Q: How can an antibody grip a surface where exposed hydrophobic side chains sit among acidic ones? That is the problem at this site on a MIP18 family-like domain-containing protein.

The target sequence: MIEEEEVWEKLEKVEDPEFGTSMVEMGLIDSVKIKDETVQVRFHLTAPMCPPTFALDMGEQIKESVSDIEGVESVAVQVKNHNRAEELNQRLEEG

The starting Fv: VH: EVQLQQPGPVLVKPGASVRMSCKASGYTFTDYDMNWVKQSHGKSLEWIGIISPGTDFAKYNQKFKGKATLTVDTSSSTAYMELNSLTSEDSAVYYCTRYKLIGEDFWVIHYWGQGTSVTVSS VL: DVVLTQTPLSLPVNIGDQASISCKSTKSVYQFRGVTELDWYLQKPGQSPQLLIYLVSNRLSGVPDRFSGSGSGTDFTLKISRVEAEDLGVYYCFQSMGEYTFGSGTKLEIK

Backbone model:
Amino acid sequence: MIEEEEVWEKLEKVEDPEFGTSMVEMGLIDSVKIKDETVQVRFHLTAPMCPPTFALDMGEQIKESVSDIEGVESVAVQVKNHNRAEELNQRLEEG
Amino acid sequence: EVQLQQPGPVLVKPGASVRMSCKASGYTFTDYDMNWVKQSHGKSLEWIGIISPGTDFAKYNQKFKGKATLTVDTSSSTAYMELNSLTSEDSAVYYCTRYKLIGEDFWVIHYWGQGTSVTVSS
Amino acid sequence: DVVLTQTPLSLPVNIGDQASISCKSTKSVYQFRGVTELDWYLQKPGQSPQLLIYLVSNRLSGVPDRFSGSGSGTDFTLKISRVEAEDLGVYYCFQSMGEYTFGSGTKLEIK
């Protein structure tokens, strides 16, 4: 059984590539939801016009870090409040 | 059109502090992060740090930790840098800069203020 | 802790000459998904730096095709096939992984 606390512990180690500081410390994680063996993480960036490469990098790091948790079979990430959010979320889903 | 307006030259005494402004216009101030860069006379450019106007979070080049403090005032769309305990080594031109998205996913430094020249002299 | 060292520091040329500027990094310029984030800027006298080349080899719109960039890993080069008077100034390479770093600078000037 996946514990939300364990997900947050993994997320504390994921850093914003621009600022080199924990996403959790910076308040960039908006929600964590667990359904069965899927973990869903929603996050935002320091600015709506941040380069897409930062959003993609953060999303990929979240997927990799949370996928290491025993019992997790898939990780869904969603960037919020970005000028290209819909496109970026499609690309994050495909990766 | 994006503009970053910086004040003209300042003359300051050793040991003092200086606070310089960077007034942004032509875009929504909280949409982009703001960088600061130092250029000493006859020397290369040095990145000082970056600040997020939306979160007020800042990161500094290790060389400038304790020397520079970055802040913003979102109500006036203005970024600030304060330099403390000034010495002759702090005499330089200081730029604020903003990135521009380029290619599909990447970015470059593109918008520059005209620079504020700081001269530290007794 | 990345240092970008440019050579030469001063490059005197005649109009019409070829020019070549080296930028060497103390560490591989690593980037996201195989794209190397190394850029080139020109600072003309009395002006702020302006972008010429991004991501190693891409010319910014409006930059003449006499400018070309190349390189990988730790070694990068900017070439100007035929120098014109408007090309004079100081050239900087730039990398953006971790702490941002400008190169030491290369002044292109008339002999």

A: It has to cover the nonpolar patches while giving nearby charges suitable partners. All structures and outcomes here are computed, and none is confirmed by experiment. Numbering is sequential along each chain. Antibody residues are marked VH or VL, and unmarked residues are the target's. Each mutant is compared with its parent, the best design so far.

Q: What comes of VH p.Asp33Trp and p.Ile50Lys with VL p.Arg33Lys?

A: A predicted loss, so the parent stays. VH Trp33 removes a negative charge beside Glu18, and VH Lys50 forms a salt bridge with that glutamate. However, VL Lys33 lacks the arginine's bridge to Glu60, and VH Phe57 comes off Phe19. These costs may outweigh the new pairing.

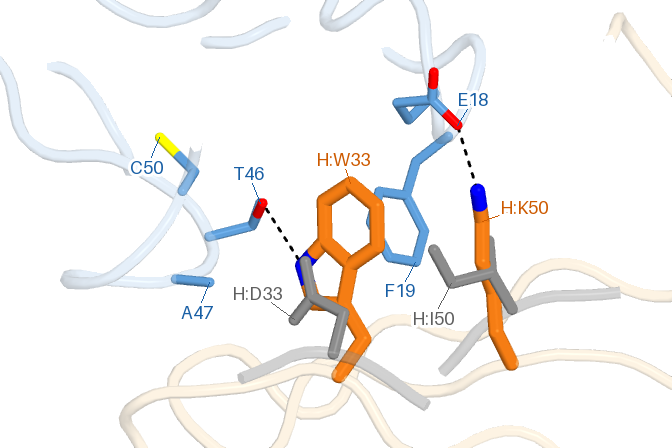
VH p.Asp33Trp and p.Ile50Lys near Glu18, Phe19 and Thr46, with old side chains gray, new ones orange and target residues blue. These views use one predicted model apiece and draw its polar contacts as dashes; the discussion ignores those that don't recur across predictions.

Q: And VH p.Tyr32Phe, p.Asp33Asn and p.Glu104Asp?

A: Predicted affinity rises, and all three carry forward. In CDR-H1, neutral VH Asn33 hydrogen-bonds to Glu18 and Thr46, while VH Phe32 rests on Met49 as the tyrosine did. In CDR-H3, VH Glu104 lay near Glu87, whereas the shorter aspartate pairs with Arg84 and contacts Pro52 and Thr53. Relief of two repulsions is a plausible cause, though no edit is isolated.

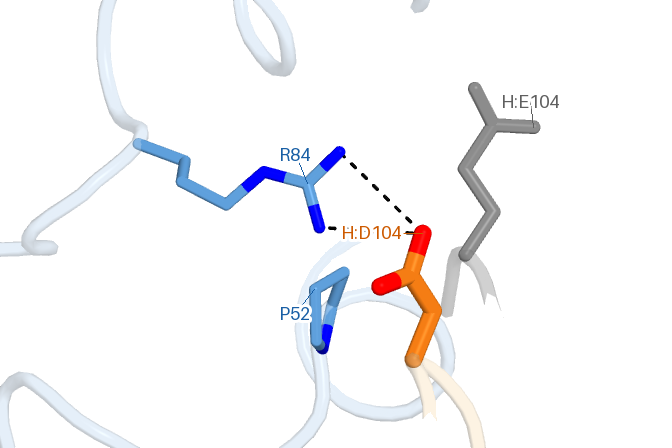
VH p.Glu104Asp with Pro52 and Arg84.

Q: What does VH p.Phe57Val do alone?

A: The predicted effect is negative. The CDR-H2 ring spans Phe19 and Met26, but valine reaches only Phe19. VH Tyr99 also loses its hydrogen bond to Glu18, so the cost may extend beyond the edited position.

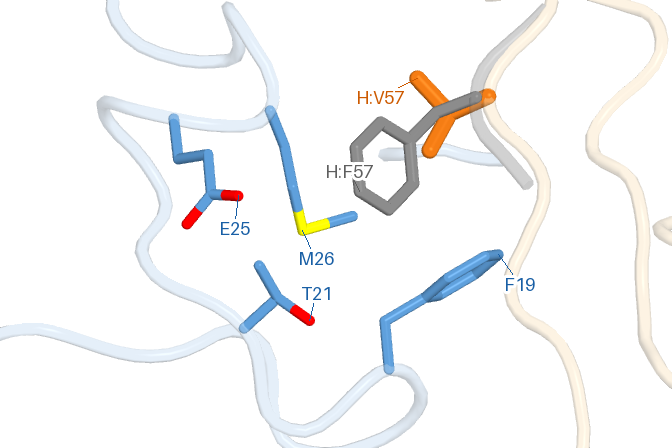
VH p.Phe57Val with Phe19 and Met26.

Q: How about VH p.Asn33Asp, p.Phe57Tyr and p.Asp104Glu?

A: This mutant is predicted to bind worse. VH Tyr57 adds a hydrogen bond to the Glu25 backbone, and VH Glu104 trades the Arg84 salt bridge for one with Arg91. But the two reversions put acids back beside Glu18 and Glu87, which probably accounts for the loss.

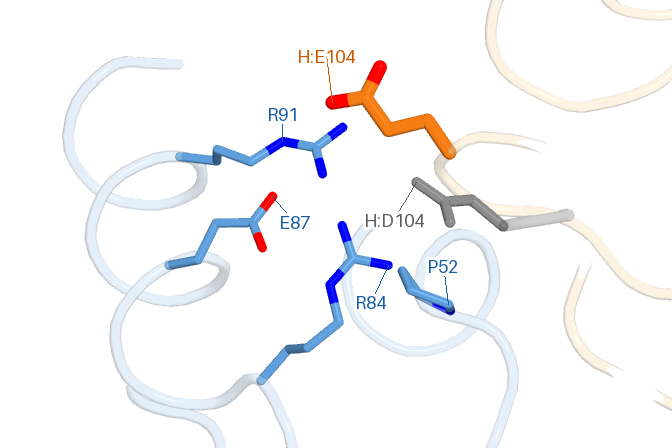
VH p.Asp104Glu with Arg84, Glu87 and Arg91.

Q: What about VH p.Thr55Ser, p.Leu101Ser and p.Trp107Glu?

A: The predicted loss is large, and no reliable binding arrangement emerges. In the parent, VH Leu101 and VH Trp107 cover Pro51, and the tryptophan also lies against Glu18 and Met49, while VH Thr55 only grazes the target. Stripping that nonpolar cover and placing an acid near Glu18 are likely causes.

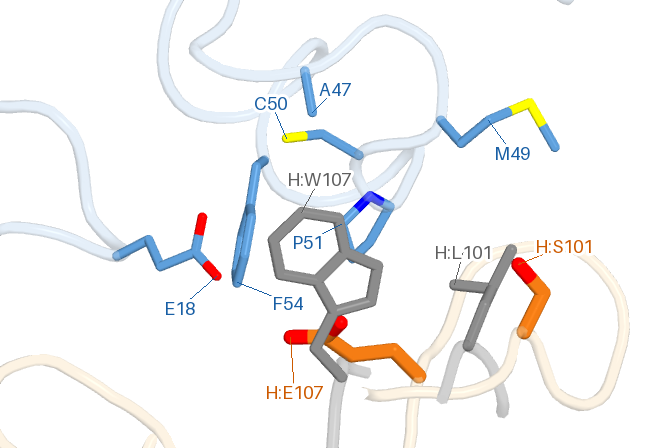
VH p.Trp107Glu and p.Leu101Ser with Glu18, Met49 and Pro51.

Q: And VH p.Thr55Ile by itself?

A: It is predicted to stabilize the complex and joins the parent. Where threonine made only glancing contact, isoleucine nestles against Met26, Leu28 and Thr46. The larger nonpolar side chain appears to suit this patch, even though VH Asp104 loses some contact with Pro52 and Thr53.

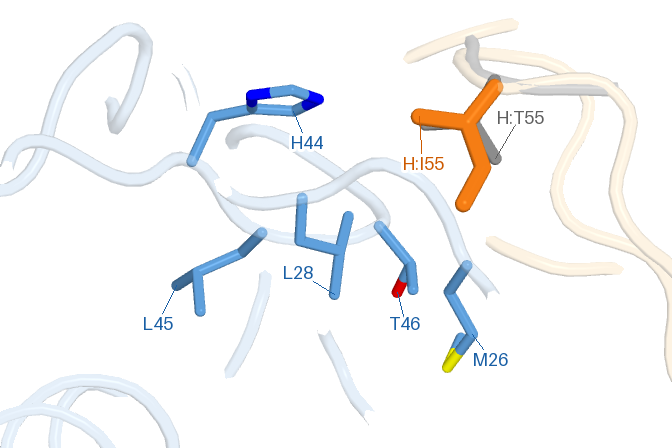
VH p.Thr55Ile with Met26, Leu28 and Thr46.

Q: What follows from VH p.Phe57Val and p.Trp107Leu with VL p.Phe32Tyr?

A: Predicted affinity holds about level, so the parent stays. VH Val57 gives up Thr21 and Met26. VH Leu107 keeps Glu18 and Pro51 but drops Met49 and Cys50. In CDR-L1, VL Tyr32 hydrogen-bonds to Thr53 and Asp57, which phenylalanine merely touched. Those bonds may offset the lost packing.

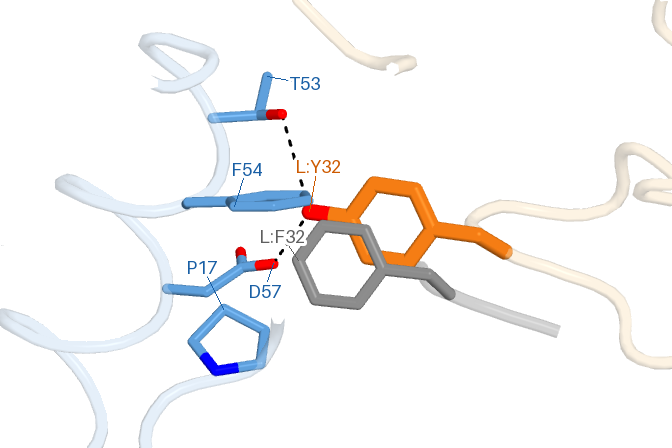
VL p.Phe32Tyr with Thr53, Phe54 and Asp57.

Q: And VH p.Phe32Gly, p.Ala58Ile and p.Asp105Phe?

A: Predicted affinity falls sharply. VH Phe105 gains contact with Pro52, Thr53 and Arg91, while VH Ile58 finds no lasting partner. VH Gly32 has no ring to lay on Met49, and the backbone hydrogen bond from VH Asp31 to Met49 disappears. A loosened CDR-H1 is one possible explanation.

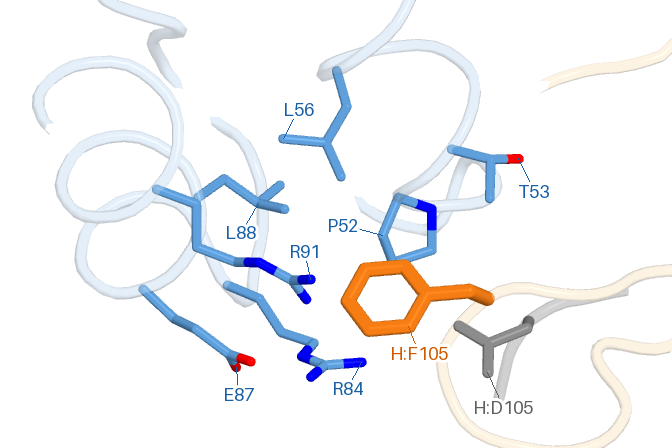
VH p.Asp105Phe with Pro52, Thr53 and Arg91.

Q: What about VH p.Tyr99Lys and p.Trp107Leu with VL p.Phe32Tyr?

A: A predicted gain, and all three enter the parent. VH Lys99 replaces tyrosine's hydrogen bond to Glu18 with a salt bridge. VH Leu107 covers Glu18 and Pro51, VL Tyr32 bonds to Asp57, and VH Asp104 regains Pro52 and Thr53. The leucine and tyrosine also appeared in the preceding neutral mutant, which points toward the lysine, but that mutant carried VH Val57 too, so the credit is uncertain.

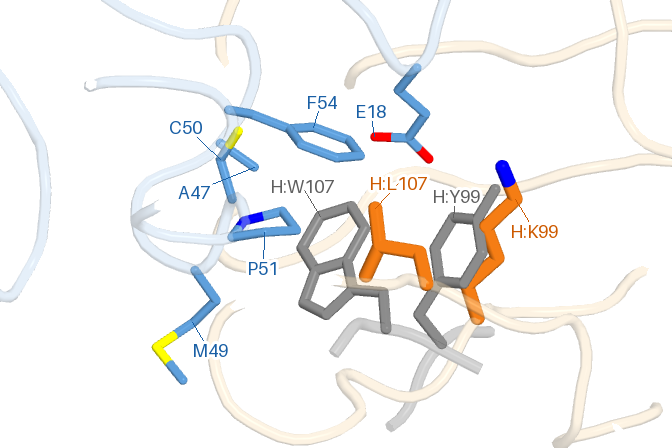
VH p.Trp107Leu and p.Tyr99Lys with Glu18, Met49 and Pro51.

Q: How do VH p.Ser52Leu, p.Ile55Ser and p.Lys59Arg fare?

A: They are predicted to destabilize the complex severely. VH Leu52 cannot make serine's hydrogen bond to the Thr46 backbone, and VH Ser55 leaves Met26, Leu28 and Thr46. VH Arg59 keeps lysine's contacts with Phe19, so the other two edits are the likelier causes.

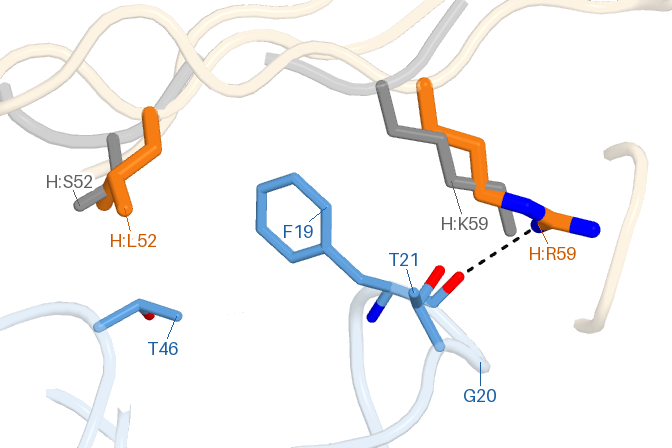
VH p.Lys59Arg and p.Ser52Leu with Phe19 and Thr46.

Q: What does VH p.Phe57Val do in this parent?

A: The predicted effect is neutral, and it is not kept. The ring lay on Phe19, Thr21 and Met26, while valine just brushes Phe19 and Met26. The same edit was a predicted loss earlier, so the ring's value seems to depend on context, perhaps because VH Ile55 can now cover Met26.

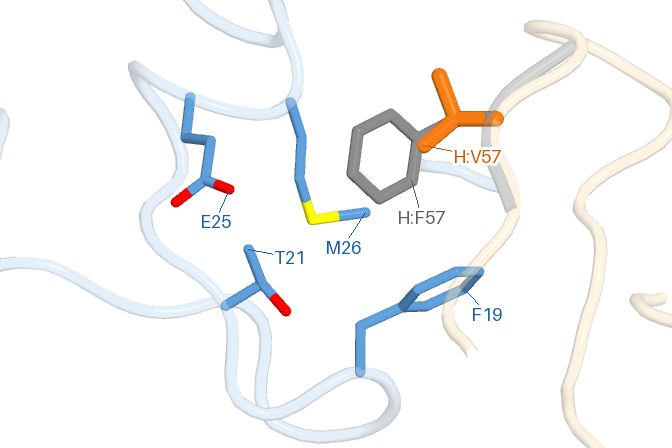
VH p.Phe57Val with Phe19, Thr21 and Met26.

Q: And VH p.Asp105Thr?

A: Predicted affinity is essentially unchanged, and the parent stands. Threonine retains the hydrogen bond to Thr53 and adds some packing there, suggesting that the charge is dispensable.

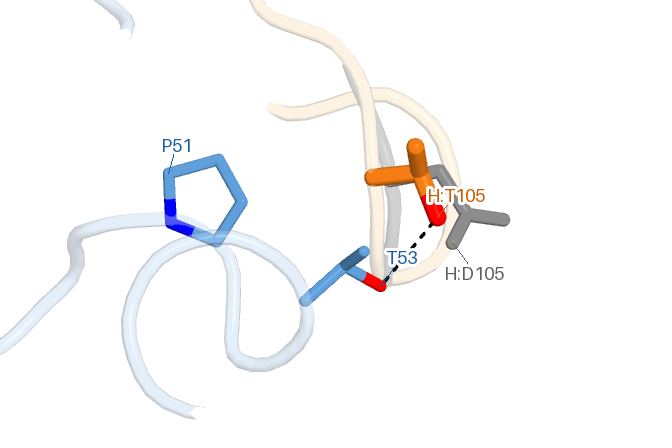
VH p.Asp105Thr with Pro51 and Thr53.

Q: What of the reversion VH p.Phe32Tyr?

A: It is predicted to bind about as well, so phenylalanine stays. Either ring sits on Met49. This suggests that the earlier predicted gain owed more to VH Asn33, VH Asp104 or both.

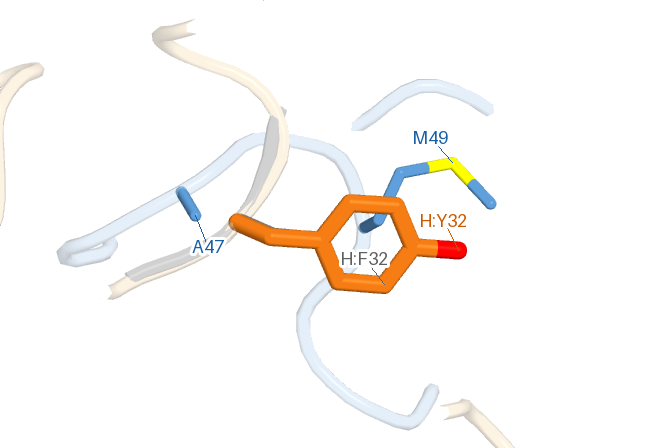
VH p.Phe32Tyr with Ala47 and Met49.

Q: And VL p.Arg33Ile?

A: There is no clear predicted gain or loss, and the arginine remains. It touches Thr53 and pairs with Asp57, whereas isoleucine only skims Thr53. This salt bridge, whose partner was once Glu60, apparently adds little.

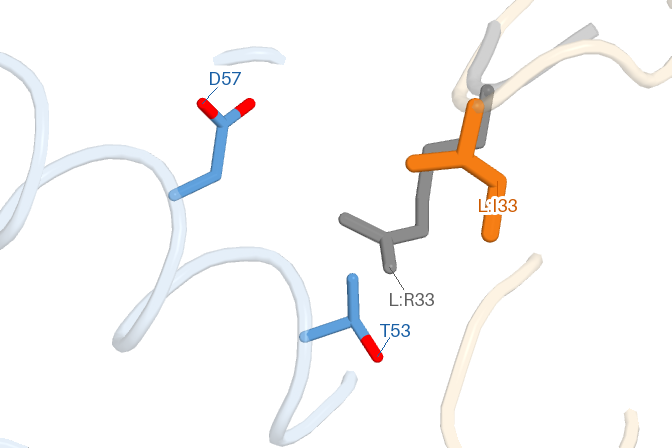
VL p.Arg33Ile with Thr53 and Asp57.

Q: What about VH p.Phe57Val, p.Lys100Ile and p.His110Ala?

A: Predicted affinity hardly moves, and none is adopted. VH Val57 again thins the contact with Phe19, Thr21 and Met26. VH positions 100 and 110 have no consistent target contact before or after, which fits their tolerance.

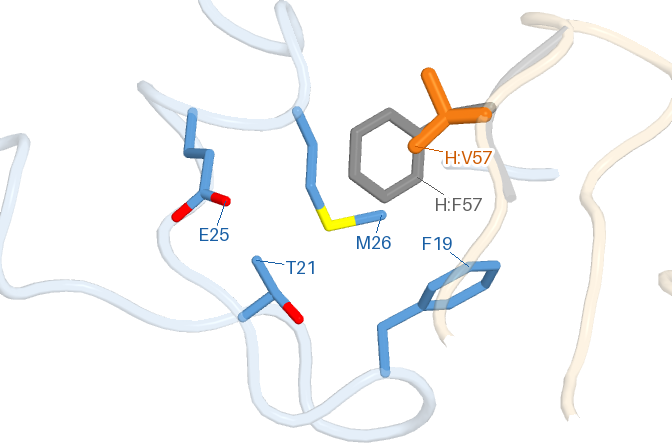
VH p.Phe57Val with Phe19, Thr21 and Met26.

Q: Which design is best overall?

A: It carries VH p.Tyr32Phe, p.Asp33Asn, p.Thr55Ile, p.Tyr99Lys, p.Glu104Asp and p.Trp107Leu with VL p.Phe32Tyr. It is predicted to bind far better than the start, with a confidently modelled interface.

Its sequence: VH: EVQLQQPGPVLVKPGASVRMSCKASGYTFTDFNMNWVKQSHGKSLEWIGIISPGIDFAKYNQKFKGKATLTVDTSSSTAYMELNSLTSEDSAVYYCTRKKLIGDDFLVIHYWGQGTSVTVSS VL: DVVLTQTPLSLPVNIGDQASISCKSTKSVYQYRGVTELDWYLQKPGQSPQLLIYLVSNRLSGVPDRFSGSGSGTDFTLKISRVEAEDLGVYYCFQSMGEYTFGSGTKLEIK

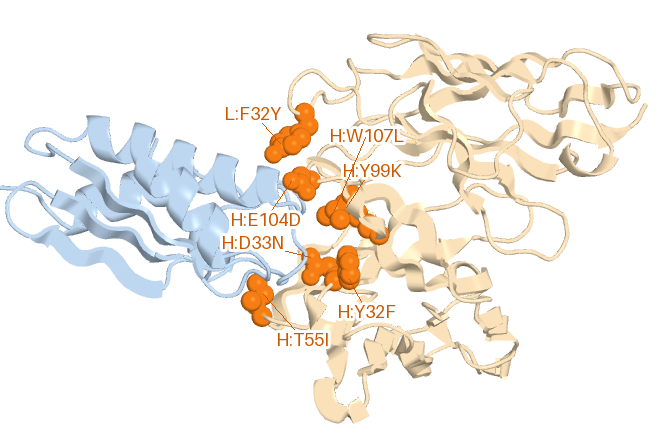
The whole final complex, with the target pale blue, the antibody pale orange and side chains that differ from the start as orange spheres.

Q: So what does this target want from a binder?

A: The predictions favor neutral or positive partners around Glu18, namely VH Asn33 and VH Lys99, and a short acid at VH 104 to meet Arg84. They favor nonpolar cover elsewhere: VH Ile55 on Met26 and Leu28, an aromatic ring at VH 32 on Met49, and hydrophobic side chains at VH 101 and 107 on Pro51. Small, polar VH Ser52 suits the Thr46 backbone, and VL Tyr32 suits Asp57. Only the preference for VH Ile55 rests on a single-edit gain. VH 57, VH 105 and VL 33 allow some latitude in the final design.

The predictions argue against acids facing Glu18 or Glu87, against shrinking the side chains that cover the hydrophobic patches, and against assuming that an added salt bridge is enough to improve a design.